User: Which surface of this bacterial glutaredoxin does my nanobody cover?

Target: MDPTLKAQFDETVKSHPIVLFMKGNALFPQCGFSARALQLLQPLGPVHTVDVLADPNVRQGIKDYSNWPTIPQVYIHGKFVGGSDILMELAERGELQDLVAAGGK

Starting nanobody: QLQLQESGPGLVKPSETLSLTCTVSGGSIDNGIYLWGWIRQPPGKGLEWIGHIFFVGFSKYNPSLENRVTISVDTSKNQFSLKLSSVTAADTAVYYCARYRRYYGGRSTLDYRGQGTLVTVSS

Advisor: It covers the target's strand from Lys79 to Val81, the loop from Asn67 to Thr70, and helical residues including Ile86, Glu89 and Arg93. Numbering is sequential along each chain, with no antibody scheme. Every structure here is computed, and every binding outcome is inferred from those structures rather than measured.

User: I'm tempted to drop the nanobody substitution Ile33Val. Would I miss a better binder?

Advisor: Yes, predicted binding is far stronger, so this becomes the reference, the design the next step builds on. In CDR1, Ile33 rests against target Asn67 and Phe80, while valine keeps only Phe80. In CDR3, Gly105 gains a backbone hydrogen bond to target Asp85, and Tyr104 leaves target Thr70. The binder may be settling differently.

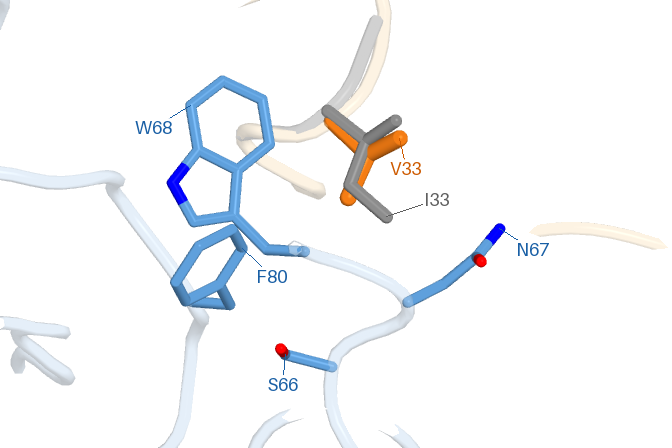
Ile33Val beside target Asn67 and Phe80, with the old side chain gray, the new one orange and target residues blue. Dashes in these pictures mark polar contacts in a single prediction; a bond that most other predictions lack is treated as absent in the text.

User: Weaker or stronger with Arg102Tyr?

Advisor: Far weaker, by prediction. Arg102 in CDR3 lies against target Trp68 and Ile86, and with tyrosine no reliable binding arrangement emerges. A flexible, positive side chain may better suit the target's nearby Asp85 and Glu89.

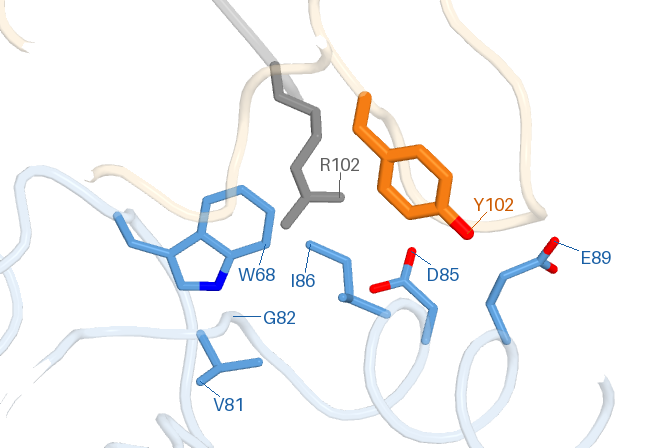
Arg102Tyr with target Trp68, Asp85, Ile86 and Glu89.

User: True or false: Phe58Leu weakens binding.

Advisor: False, modelled binding improves, and the reference takes on Leu58. This CDR2 leucine keeps phenylalanine's contacts with target Ile86, Glu89, Leu90 and Arg93, and its backbone adds a hydrogen bond to target Glu95. CDR3 meanwhile trades target Asp85 for Thr70. The smaller hydrophobic group may fit this helix more comfortably.

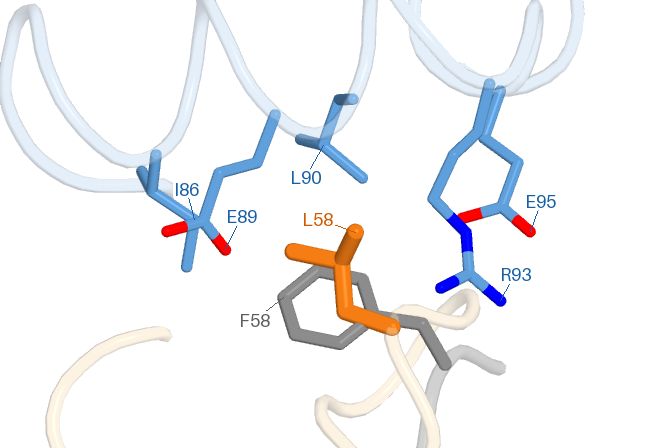
Phe58Leu with target Ile86, Glu89, Leu90, Arg93 and Glu95.

User: I'm thinking about Arg102Glu. Worth it?

Advisor: Probably not; binding is predicted to fall sharply. The reference's arginine leans on target Trp68, whereas the variant cannot be placed with confidence. Repulsion from target Asp85 is a plausible cause.

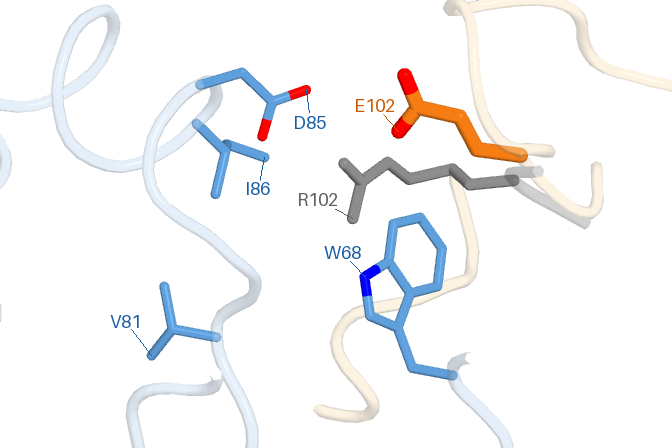
Arg102Glu laid onto the earlier design's pose, near target Trp68 and Asp85.

User: Would skipping Leu58Ile mean missing a better binder?

Advisor: No, drop it; computed binding declines. Isoleucine holds target Glu89, Leu90 and Arg93 but loses Ile86 and the hydrogen bond to Glu95. The two side chains are the same size, so branching nearer the backbone probably fits less well.

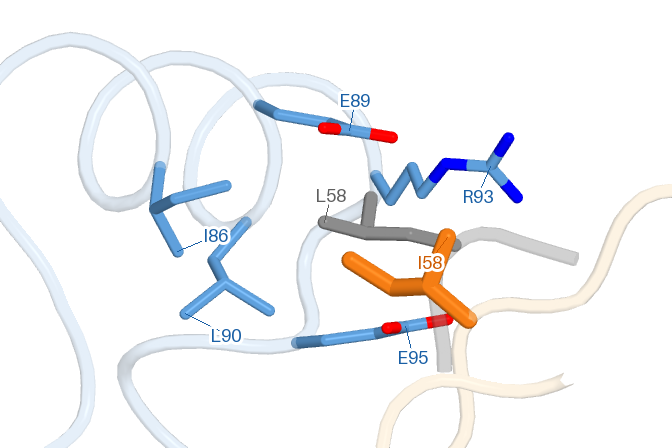
Leu58Ile with target Ile86, Leu90 and Glu95.

User: Is the binder weaker or stronger with Ser59Thr?

Advisor: Neither, in the prediction, so serine stays. Both residues only graze target Arg93 from CDR2. Binder Tyr104 moves from target Thr70 to Ser84 and Asp85, and binder Gly105 regains its bond to Asp85, without evident net benefit.

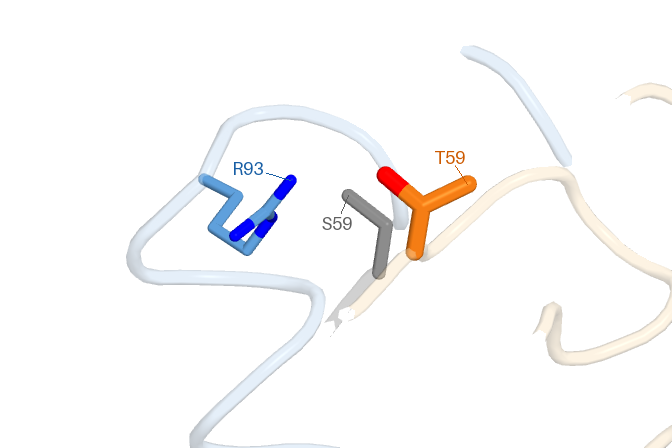
Ser59Thr beside target Arg93.

User: True or false: Leu58Asn makes a weaker binder.

Advisor: True, it is predicted to be much weaker. Asparagine gives up leucine's contacts with target Ile86, Glu89, Leu90 and Arg93, touching only Glu95, and binder Phe54 loses target Val81. A salt bridge does form between binder Arg102 and target Glu89, but a small polar amide seems a poor replacement for hydrophobic packing.

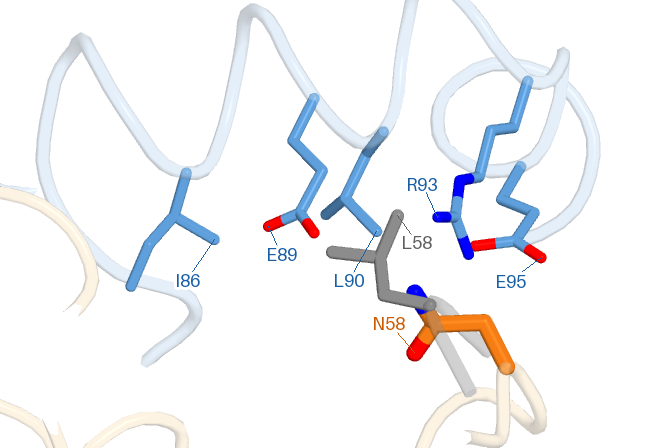
Leu58Asn with target Ile86, Glu89, Leu90 and Glu95.

User: Is Leu58Glu worth trying?

Advisor: Probably not; a large loss of binding is expected. Leucine fits along the target helix, but glutamate yields no trustworthy complex. It would presumably put a negative charge beside the target's nonpolar Leu90 and acidic Glu89 and Glu95.

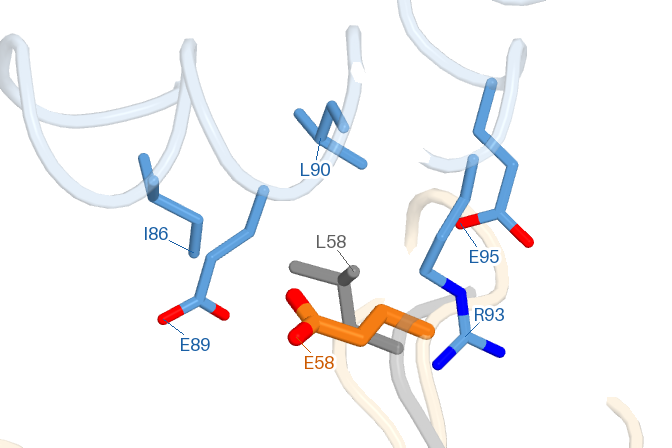
Leu58Glu laid onto the earlier design's pose, near target Glu89, Leu90 and Glu95.

User: If I drop Asn31Phe, do I lose a better binder?

Advisor: No, predicted binding falls steeply. Asn31 in CDR1 only brushes target Phe80, yet phenylalanine leaves the binder's placement uncertain. That faint contact doesn't explain so large a loss.

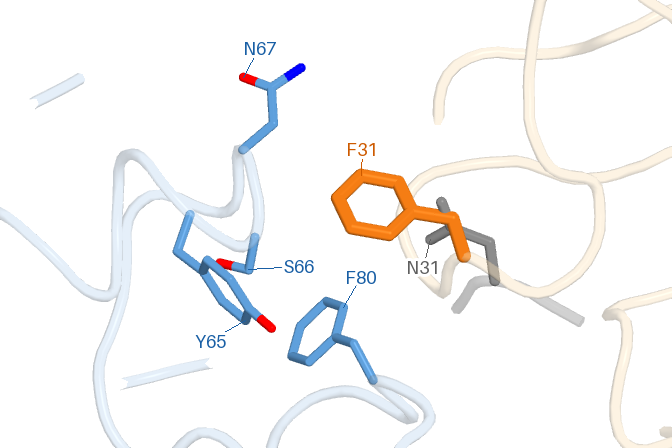
Asn31Phe with target Tyr65, Ser66, Asn67 and Phe80.

User: Weaker or stronger with Phe54His?

Advisor: Far stronger in the model, making this the new reference. Phe54 in CDR2 touches target Val81 and Ile86. Histidine lets go of Ile86 but stays against Val81 and hydrogen bonds to its backbone, which a phenyl ring cannot do. Binder Phe55 gains target Phe80 and Val81, and binder Val56 also reaches Val81. This closer fit to the strand apparently outweighs losing the bond from binder Leu58 to target Glu95.

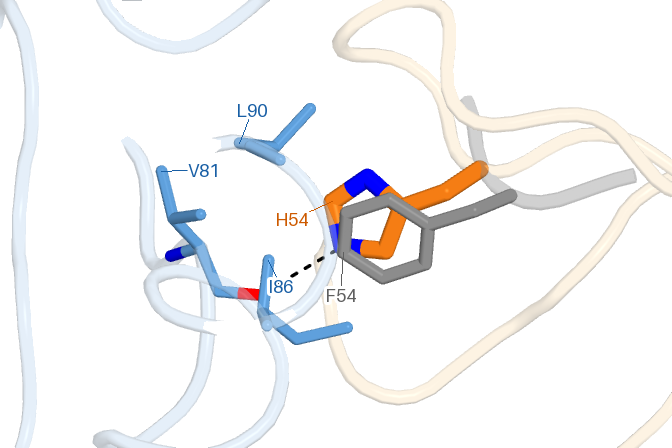
Phe54His with target Val81, Ile86 and Leu90.

User: True or false: Gly32Ile weakens binding.

Advisor: True, and the predicted loss is large. Gly32 in CDR1 forms a backbone-to-backbone hydrogen bond with target Phe80, and the isoleucine variant finds no convincing position. Such a close approach probably leaves little room for a side chain.

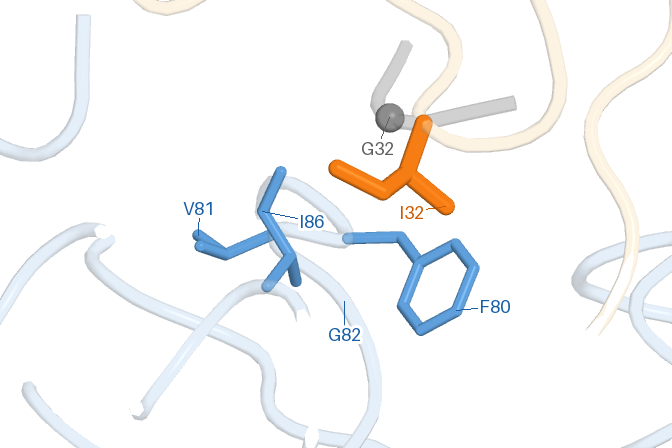
Gly32Ile with target Phe80, Val81 and Gly82.

User: I'm considering Asp30Lys. Worth it?

Advisor: Not for binding; little change is expected, so aspartate stays. In CDR1, Asp30 forms a salt bridge with target Lys79. Lysine loses that bridge but still touches Lys79 and hydrogen bonds to the backbone of target Lys105. Either the bridge matters little or the new bond compensates.

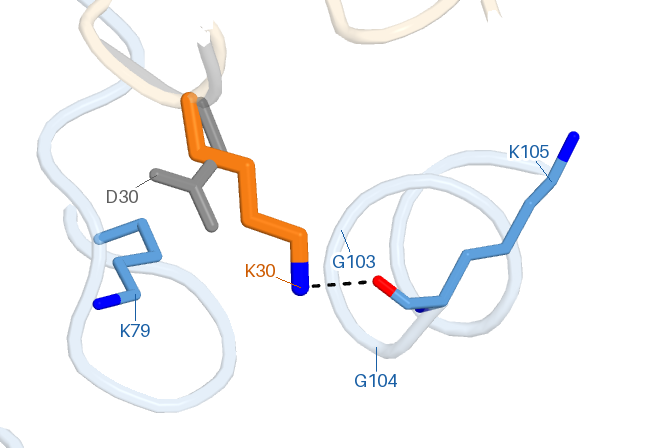
Asp30Lys with target Lys79 and Lys105.

User: I'm tempted to leave out Val33Leu. Would I miss an improvement?

Advisor: No, predicted binding is about the same, and valine stays. Leucine trades target Phe80 for Asn67 and Trp68, while binder Val56 gains target Ala102 and binder Tyr104 gains Trp68. Since leucine is as large as isoleucine, size alone cannot explain valine's earlier advantage; shape probably matters.

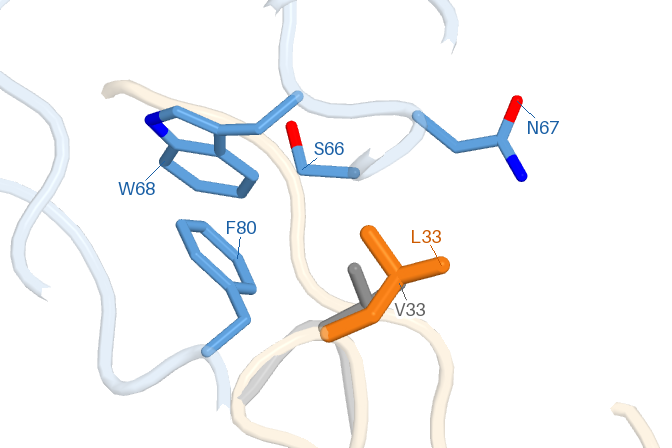
Val33Leu with target Asn67, Trp68 and Phe80.

User: Val33Ala: weaker or stronger?

Advisor: Much weaker, as computed. Valine sits against target Phe80, while alanine merely skims it and Ser66, Asn67 and Trp68. Despite new contacts elsewhere with target Asn67 and Leu90, binder Ser59 loses its backbone hydrogen bond to target Arg93, and binder Lys60 its salt bridge with target Glu89. A methyl group seems too small to fill this spot.

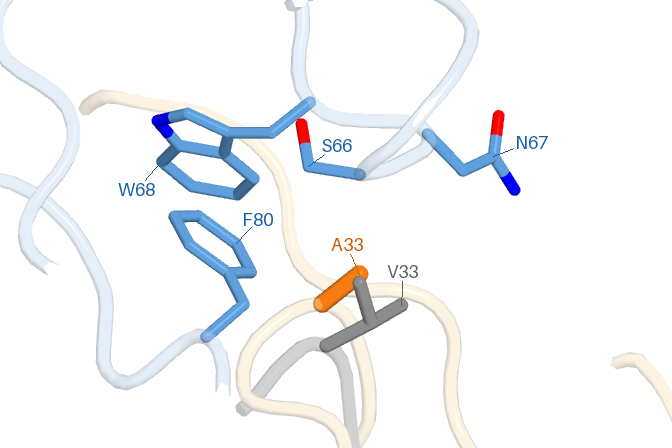
Val33Ala with target Ser66, Asn67, Trp68 and Phe80.

User: True or false: Gly32Ala makes a weaker binder.

Advisor: True, modelled binding is far weaker. Alanine keeps glycine's backbone bond to target Phe80 and adds contact with Phe80 and Val81. However, binder His54 no longer nestles against Val81, binder Phe55 leaves target Lys79, and binder Lys60 loses its salt bridge. Even one methyl may push CDR2 out of place.

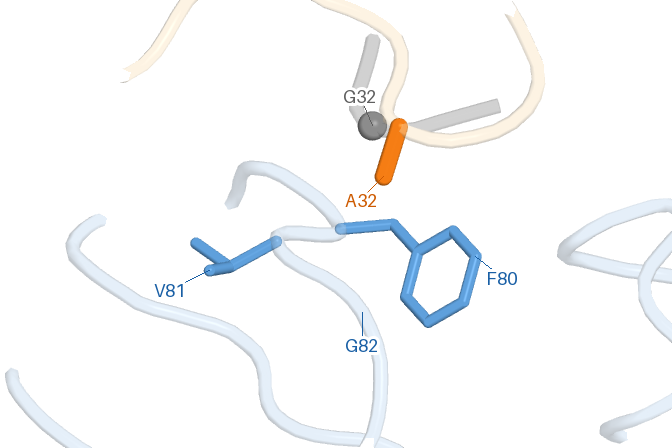
Gly32Ala with target Phe80, Val81 and Gly82.

User: What about Arg102Glu on the current reference? Worth it?

Advisor: Probably not; this step is predicted to weaken binding. Arginine now touches target Trp68 and Ile86 and forms a salt bridge with Asp85. Glutamate keeps only Trp68, consistent with a preference for positive charge here.

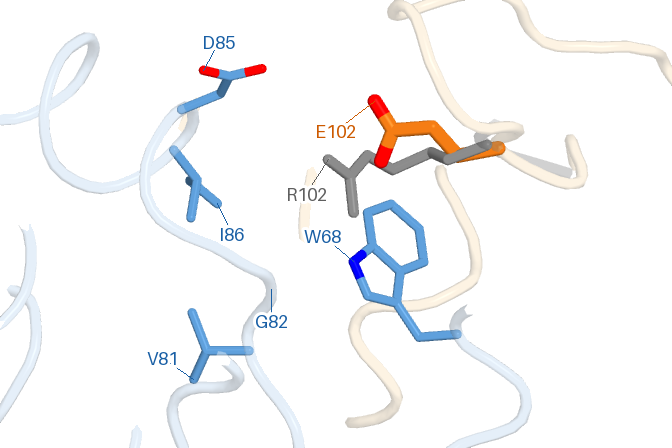
Arg102Glu with target Trp68, Asp85 and Ile86.

User: Which design comes out best overall?

Advisor: The one carrying Ile33Val, Phe54His and Phe58Leu. It is predicted to bind far better than the start, with a confidently modelled interface.

Final nanobody: QLQLQESGPGLVKPSETLSLTCTVSGGSIDNGVYLWGWIRQPPGKGLEWIGHIHFVGLSKYNPSLENRVTISVDTSKNQFSLKLSSVTAADTAVYYCARYRRYYGGRSTLDYRGQGTLVTVSS

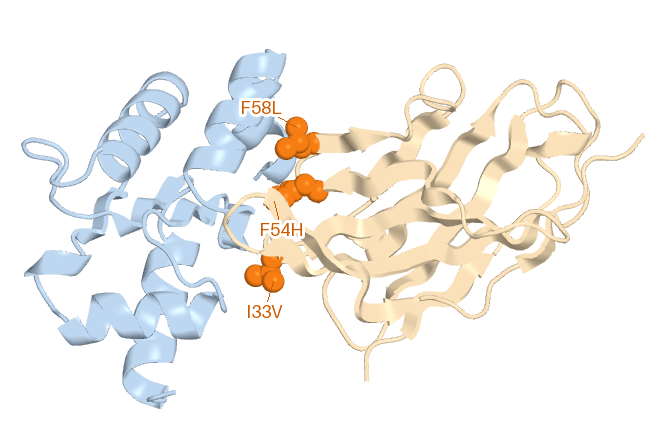
The final complex, with the target pale blue, the binder pale orange and side chains that differ from the start as orange spheres.

User: What does this target want from a binder?

Advisor: The predictions favor a close fit to the target strand at Phe80 and Val81. On the binder, that means glycine at 32 for backbone pairing, valine or leucine at 33, and histidine at 54 for a hydrogen bond, with hydrophobic Phe55 and Val56 alongside. The target helix around Leu90 prefers leucine at binder position 58, while target Trp68 and Asp85 suit the long, positive arginine at 102.

They disfavor alanine or isoleucine at binder positions 32 and 33, phenylalanine at 31, isoleucine or polar residues at 58, and tyrosine or glutamate at 102. Lysine at 30 and threonine at 59 appear tolerated, but bring no predicted gain.